Nanobody design against Escherichia coli Hha

The target is the hemolysin expression-modulating protein Hha of Escherichia coli O157:H7. Its site combines a helical surface, bearing both hydrophobic and acidic side chains, with an aromatic stretch near the C terminus.

Hha sequence: MSEKPLTKTDYLMRLRRCQTIDTLERVIEKNKYELSDNELAVFYSAADHRLAELTMNKLYDKIPSSVWKFIR

Starting nanobody (VHH): EVQLVESGGGLVQPGGSLTLSCAASGFSISGATMAWYRQAPGKKRELVAGVLIYGTTLYMDSVKGRFTISRDNAKNSVYLQMNSLRAEDTAVYYCAALKLLGDGTFTAYWGQGTLVTVSS

The two are predicted to dock like this:
């Protein structure tokens, strides 16, 4: 039995259903118990990506470096 | 009340290694983006490495492969492992936290810095 592993993009497209940070956090909490360590690493990369999108109110192909800017 | 306290800086020879630590108090880092910045004399503060809330990391190009950032939410701490150190890595290193607030805005916190000197 052979299954293709999900990519970051696959998880991100699922997570894009979340329209609020609260909803995203609930989905992340549920999924962390269902995934193996390797799957979870990929999922968390998508989770950080979606959180950046919701925070910046924009969709991205790649998280921009401006997400890291908080110097004053 | 909120503090970030860096430690682990010192004098080290080129090619050497150091581990910097950042202990947070007064808030939980589990909801924050954590980062290390550095400032060399006469230069602007620059981002060295960062780690997002769920573990995504970013490194400046000159430190990739030599530095590793990590977070330990259970110890409320962040670390920077610095290997293959060079003279140009000499700087004051600052720990920083960007905490997401409930209204979608951010609060930033800064440590006081720890000095790293790479010199023969």
């Amino acid at each position: 039995m052979s299954e293709k592993p999900l990519t970051k993009t696959d998880y991100l497209m699922r997570l894009r259903r979340c329209q609020t940070i609260d909803t995203l956090e609930r989905v992340i909490e549920k999924n962390k118990y269902e995934l193996s360590d390797n799957e979870l690493a990929v999922f968390y990369s998508a989770a950080d990506h979606r959180l950046a999108e919701l925070t910046m109110n924009k969709l991205y192909d790649k998280i921009p470096s401006s997400v890291w800017k908080f110097i004053r | 009340e909120v503090q970030l306290v860096e430690s682990g800086g010192g004098l080290v020879q080129p090619g050497g290694s150091l581990t910097l630590s950042c202990a947070a108090s007064g808030f939980s880092i589990s909801g924050a983006t954590m980062a290390w910045y550095r400032q060399a004399p006469g230069k602007k503060r620059e981002l060295v490495a960062g780690v997002l809330i769920y573990g995504t990391t970013l490194y400046m190009d000159s430190v990739k492969g030599r530095f590793t950032i990590s977070r330990d939410n259970a110890k409320n701490s962040v670390y920077l492992q610095m290997n293959s150190l060079r003279a140009e890595d000499t700087a004051v290193y600052y720990c920083a936290a960007l905490k997401l607030l409930g209204d979608g805005t951010f609060t930033a916190y800064w440590g006081q810095g720890t000095l790293v000197t790479v010199s023969s």

All structures and effects on binding here are computed predictions, plausible but unmeasured. Numbering is sequential along each chain and follows no antibody scheme. Target residues are marked Hha, and all others belong to the nanobody.

At the start, CDR2 residues 53 to 56 make backbone hydrogen bonds to Hha Asp48. Thr33, Leu47, Leu52 and Leu58 surround Hha Trp68, while Tyr37, Leu98 and Trp110 together cover Hha Phe70 and Ile71.

Round 1. Predicted binding outlook for p.Thr56Arg with p.Leu58Tyr: likely negative. Thr56 hydrogen-bonds to Hha Asp48 through both backbone and side chain, and Leu58 rests on Hha Trp68. The variant has no reliable pose. Arginine may be too long to replace the close threonine bond despite its complementary charge, but the two mutations are not separated.

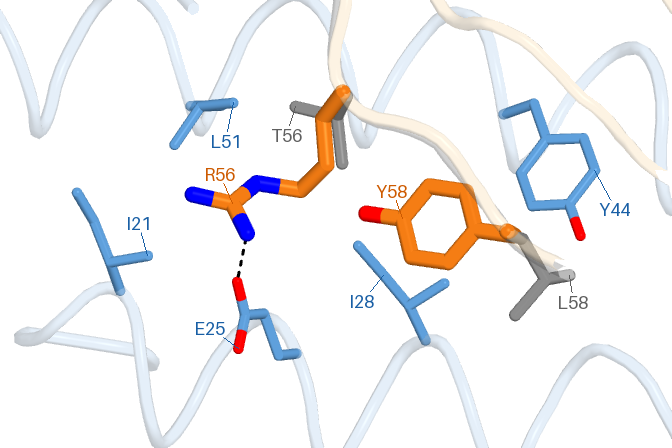
Overlay of p.Thr56Arg and p.Leu58Tyr near Hha Glu25, Ile28 and Tyr44, with old side chains gray, new ones orange and target residues blue. In every panel, a dashed line is a polar contact in that particular model; the text counts only contacts that most of the models share.

Round 2. In the model, the p.Tyr54Trp, p.Leu98Val variant seems to bind less strongly than the current lead, still the starting design. Tyr54 nestles among Hha Ile28, Tyr44, Ala47 and Asp48, and Leu98 of CDR3 meets Hha Phe70. The new contacts are uncertain. Tryptophan may crowd the first site, or valine may fall short of the second.

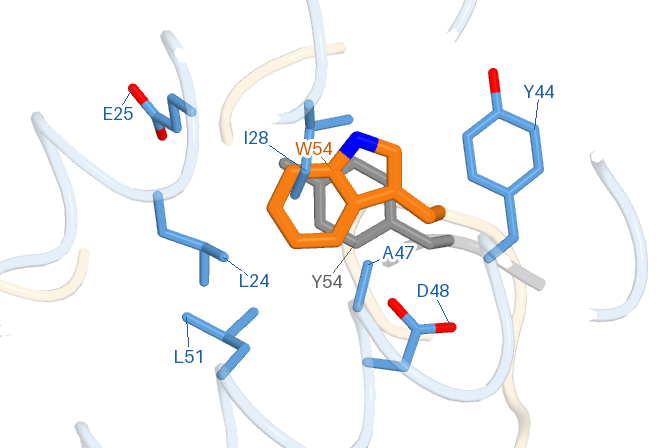
Position of p.Tyr54Trp with Hha Ile28, Tyr44, Ala47 and Asp48.

Round 3. If p.Leu52Met and p.Ile53Arg are introduced, the predicted verdict for binding is improvement. Methionine keeps leucine's contacts with Hha Asp48 and Trp68. Arg53 retains the backbone bond to Hha Asp48 and the packing against Hha Leu51, and adds a salt bridge to Hha Glu25. That charge pair is the likeliest source of the gain. Both mutations enter the current lead.

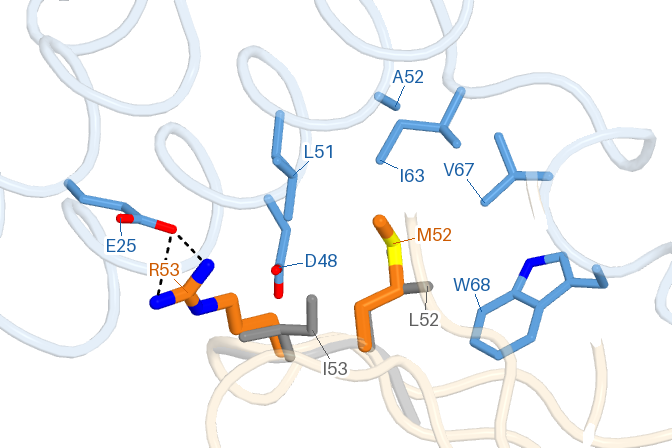
Mutations p.Leu52Met and p.Ile53Arg with Hha Glu25, Asp48, Leu51 and Trp68.

Round 4. Predicted binding outlook for p.Lys99Glu with p.Leu100Ile: likely neutral. CDR3 position 99 makes no lasting contact with either charge, which may explain why the reversal is tolerated. Position 100 trades Hha Ile21 for Hha Leu51 and Thr55, apparently an even exchange. Neither mutation is kept from this round.

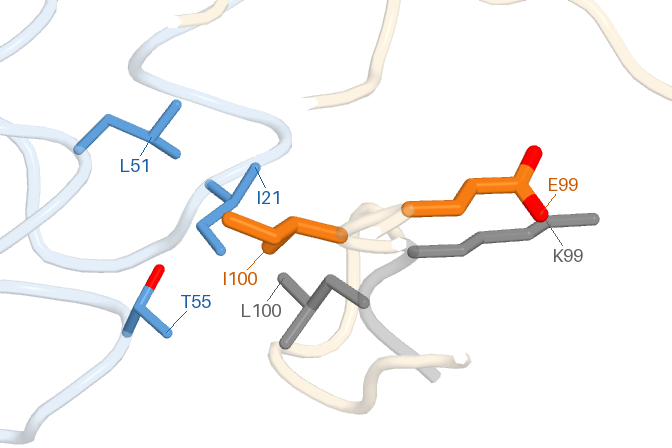
Mutations p.Lys99Glu and p.Leu100Ile with Hha Ile21, Leu51 and Thr55.

Round 5. The p.Tyr54Lys, p.Phe106Asn variant seems, by prediction, to bind far less strongly than the current lead. It loses the Tyr54 ring from the helical surface and the CDR3 Phe106 ring from Hha Thr55, and cannot be placed reliably. Polar replacements probably cannot supply the same broad nonpolar packing.

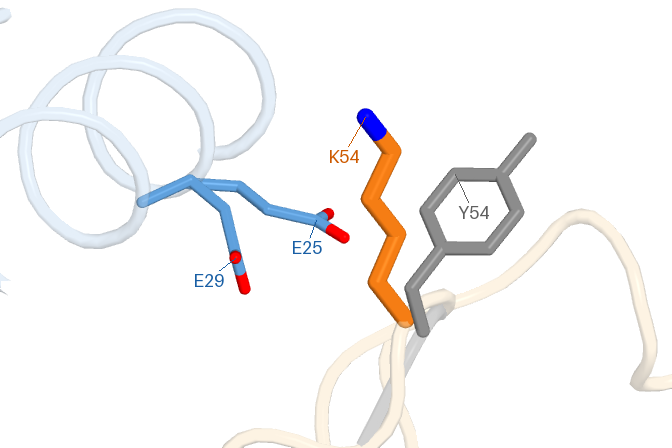
Overlay of p.Tyr54Lys with Hha Glu25 and Glu29.

Round 6. If p.Met52Leu, p.Arg53Ile, p.Tyr54Asp and p.Leu98Asp are introduced, the computed verdict is severe impairment. The two reversions remove the partner of Hha Glu25, while aspartates replace side chains that lie against Hha Asp48 and Phe70. No dependable pose emerges. Charge repulsion and lost packing could both contribute.

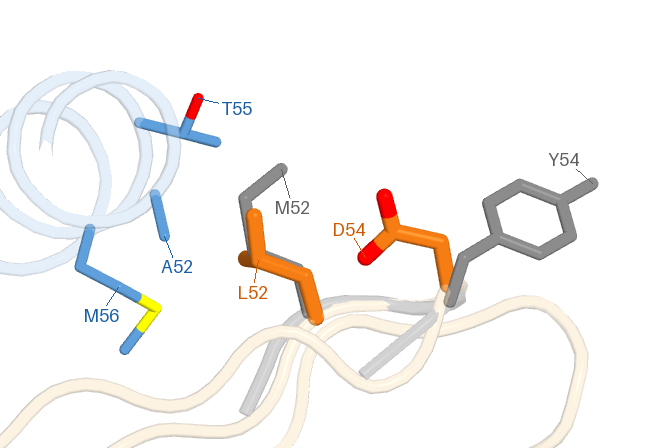
Overlay of p.Met52Leu and p.Tyr54Asp with Hha Ala52, Thr55 and Met56.

Round 7. Predicted binding outlook for p.Tyr54Val with p.Leu98Met: likely strongly negative. Valine is much smaller than the ring spanning Hha Ile28 and Tyr44, and methionine is more flexible than the leucine on Hha Phe70. The variant's placement is unresolved. Since both replacements are nonpolar, hydrophobicity alone appears insufficient.

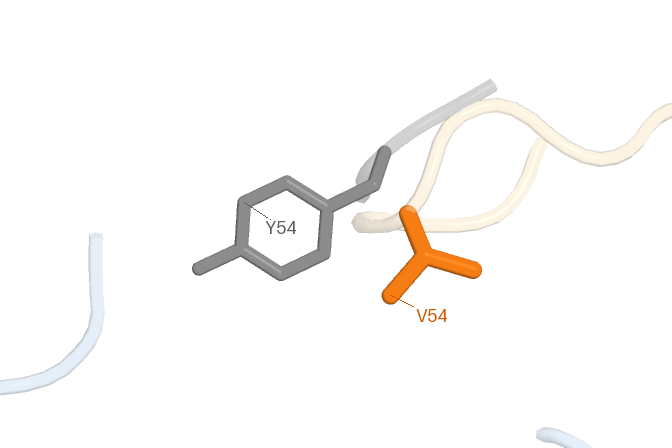
Overlay of p.Tyr54Val, with no Hha residue near enough to draw.

Round 8. The modelled p.Arg53Lys, p.Leu58Thr variant seems to bind about as strongly as the current lead. Lysine preserves the salt bridge to Hha Glu25, and threonine still touches Hha Trp68. Elsewhere, Arg45 reaches Hha Ile71 and Phe106 reaches Hha Phe70, without net benefit. Either long cation appears to serve at position 53. The current lead stays.

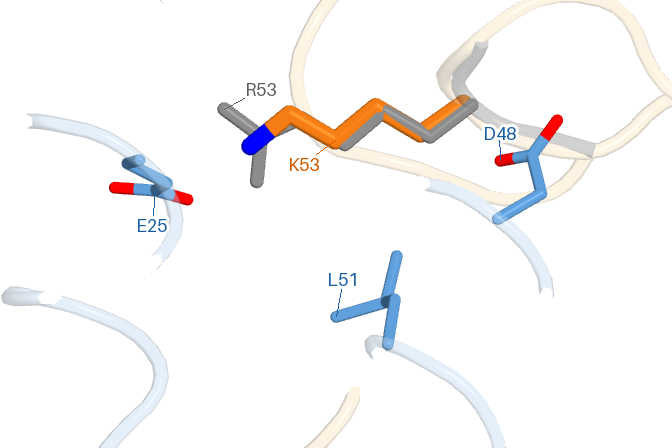
Mutation p.Arg53Lys with Hha Glu25, Asp48 and Leu51.

Round 9. If p.Val51Tyr and p.Tyr54His are introduced, the expected verdict is severe impairment. Val51 in CDR2 only grazes Hha Trp68, whereas Tyr54 packs extensively. The variant gives no trustworthy contacts. Histidine may be too small and polar for position 54, or the bulk at position 51 may distort the loop.

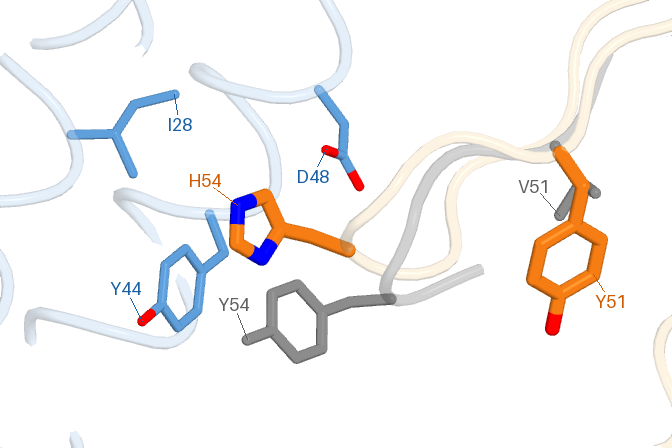
Overlay of p.Val51Tyr and p.Tyr54His with Hha Ile28, Tyr44 and Asp48.

Round 10. Predicted binding outlook for p.Leu100Ile with p.Ala108Thr: likely slightly positive. In CDR3, Ile100 keeps leucine's contact with Hha Ile21 and adds Hha Thr55. Thr108 sits against Hha Phe70, as alanine does. Because Ile100 also appears in the neutral round 4, fuller packing by threonine may be the difference, though this is not isolated. Both mutations are carried forward.

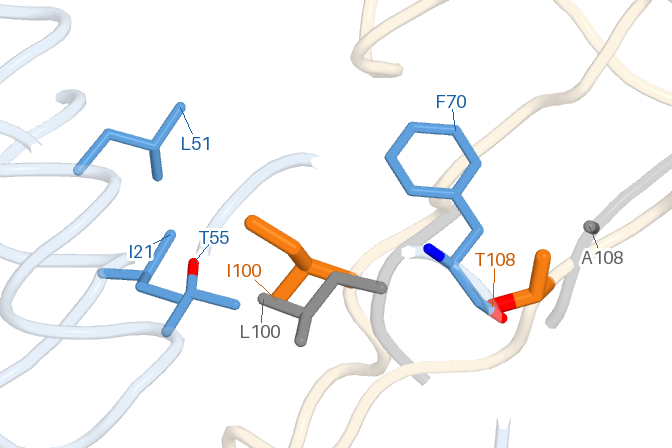
Mutations p.Leu100Ile and p.Ala108Thr with Hha Ile21, Leu51, Thr55 and Phe70.

Round 11. The variant with p.Leu58Tyr, p.Gly104Ser, p.Thr105Ser and p.Phe106Tyr seems, in the model, to bind more strongly than the current lead. Where Gly104 only brushes Hha Thr55, Ser104 forms a backbone-to-backbone hydrogen bond with Hha Leu54 and contacts Hha Asn57. Tyr106 keeps Hha Thr55 and adds Hha Met56, and position 105 gains a faint touch on Hha Thr55. The unchanged Asp103 now meets Hha Thr20 and bonds to the backbone of Hha Ile21. A better-seated CDR3 plausibly explains the gain. Tyr58 stays on Hha Trp68, which suggests that Arg56 is the greater problem in round 1. All four mutations join the current lead.

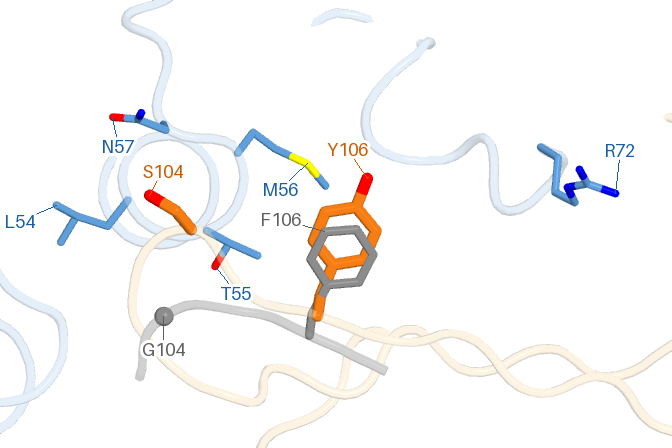
Mutations p.Gly104Ser and p.Phe106Tyr with Hha Leu54, Thr55, Met56 and Asn57.

Round 12. If p.Arg53Ile and p.Ser104Gly are introduced, the predicted verdict is impairment. Isoleucine holds Hha Asp48 and Leu51 but gives up the salt bridge. Glycine loses the bond to Hha Leu54, and the Asp103 contacts vanish too, perhaps because the loop is more flexible. A new contact between Arg45 and Hha Ile71 does not compensate.

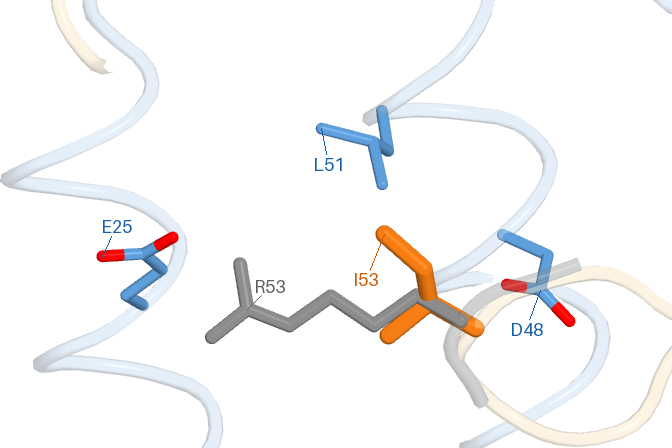
Mutation p.Arg53Ile with Hha Glu25, Asp48 and Leu51.

Round 13. Predicted binding outlook for p.Arg53Ile, p.Tyr58Asp, p.Leu98Asp and p.Tyr106Phe: likely negative. The bridge to Hha Glu25 is lost again. Asp58 and Asp98 still touch Hha Trp68 and Phe70 respectively, but burying carboxylates against aromatic rings is probably costly. Added contacts from Phe106 to Hha Phe70 and from Tyr37 to Hha Lys69 do not offset these changes.

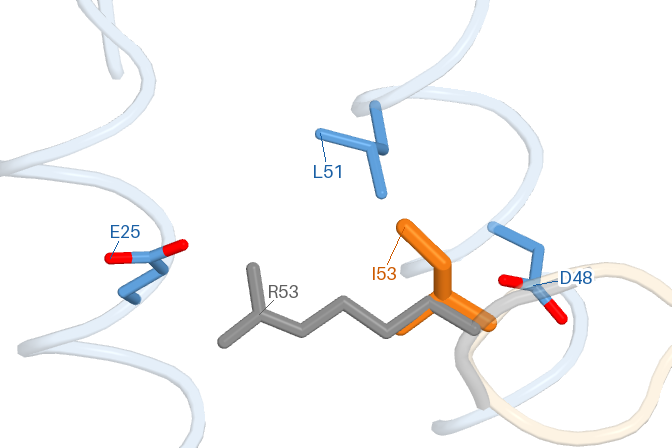
Hha Glu25, Asp48 and Leu51 around p.Arg53Ile.

Round 14. The p.Val51Trp, p.Tyr54Val variant seems, as computed, to bind far less strongly than the current lead. A large ring replaces a valine at the edge of Hha Trp68, and the Tyr54 ring, which now also reaches Hha Leu51, is removed. No convincing pose results. The resemblance to round 7 points to the lost tyrosine, although Trp51 may add strain.

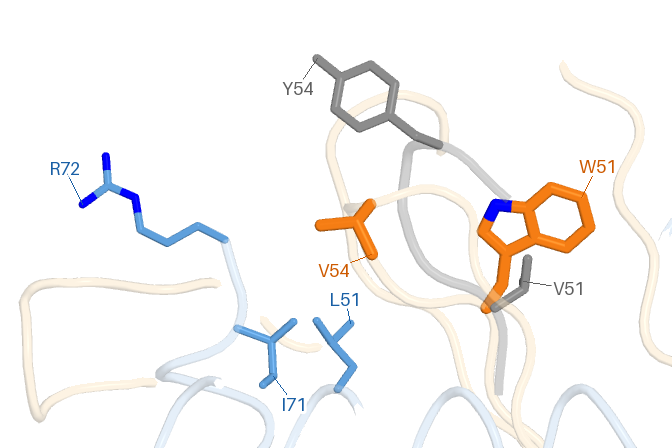
Overlay of p.Val51Trp and p.Tyr54Val with Hha Leu51, Ile71 and Arg72.

Round 15. If p.Leu98Asp and p.Ser104Gly are introduced, the expected verdict is impairment. Position 98 leaves Hha Phe70 for a salt bridge with Hha Arg72, and position 104 lets go of Hha Leu54 and Asn57. The nanobody shifts, gaining contacts at Hha Lys69, Ile71 and Arg72, while Thr33, Tyr37 and Leu47 lose Hha Trp68. The new charge pair apparently cannot repay those losses.

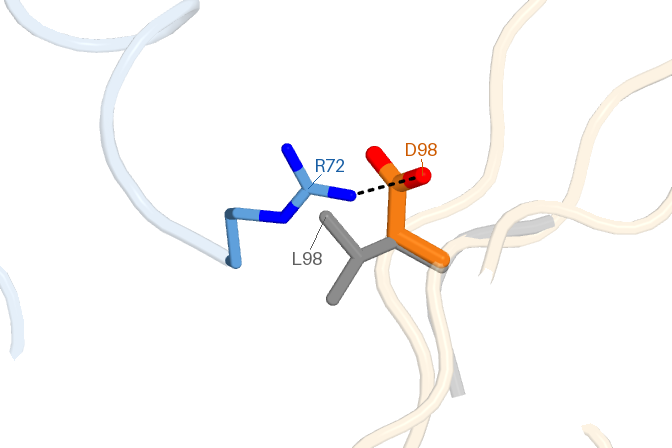
Overlay of p.Leu98Asp with Hha Arg72.

The best design is the lead from round 11, carrying p.Leu52Met, p.Ile53Arg, p.Leu58Tyr, p.Leu100Ile, p.Gly104Ser, p.Thr105Ser, p.Phe106Tyr and p.Ala108Thr. It is predicted to bind far better than the start, with moderate confidence in the modelled interface.

Final nanobody: EVQLVESGGGLVQPGGSLTLSCAASGFSISGATMAWYRQAPGKKRELVAGVMRYGTTYYMDSVKGRFTISRDNAKNSVYLQMNSLRAEDTAVYYCAALKILGDSSYTTYWGQGTLVTVSS

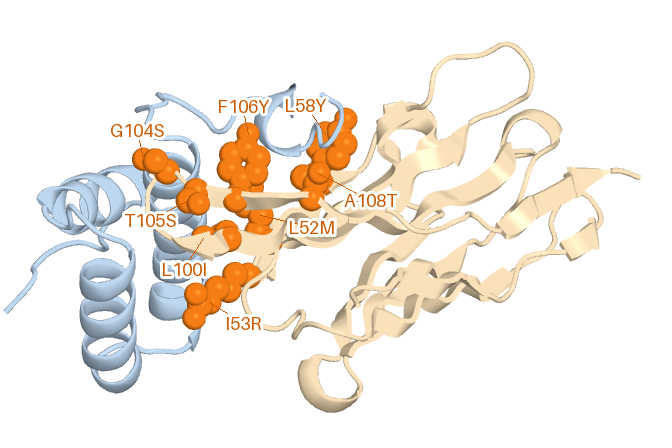
The final complex, with Hha pale blue, the nanobody pale orange and side chains that differ from the start as orange spheres.

In CDR2, the predictions favor a backbone that grips Hha Asp48, with a short hydroxyl side chain at position 56, arginine or lysine at 53 for Hha Glu25, and tyrosine at 54 against the helices. Every variant lacking Tyr54 fares worse, although none changes it alone. Position 58 accepts several uncharged side chains against Hha Trp68, alongside Thr33, Tyr37, Leu47 and Met52.

In CDR3, they favor leucine at 98 on Hha Phe70, with a small benefit from Ile100 and Thr108 together, and a loop carrying Ser104 and Tyr106 along Hha Leu54 to Asn57. They argue against losing the cation at 53, returning to glycine at 104, or placing aspartate against Hha Trp68 or Phe70. Arginine at 56 and large rings at 51 are also suspect, with all of these cautions inferred from combined mutations.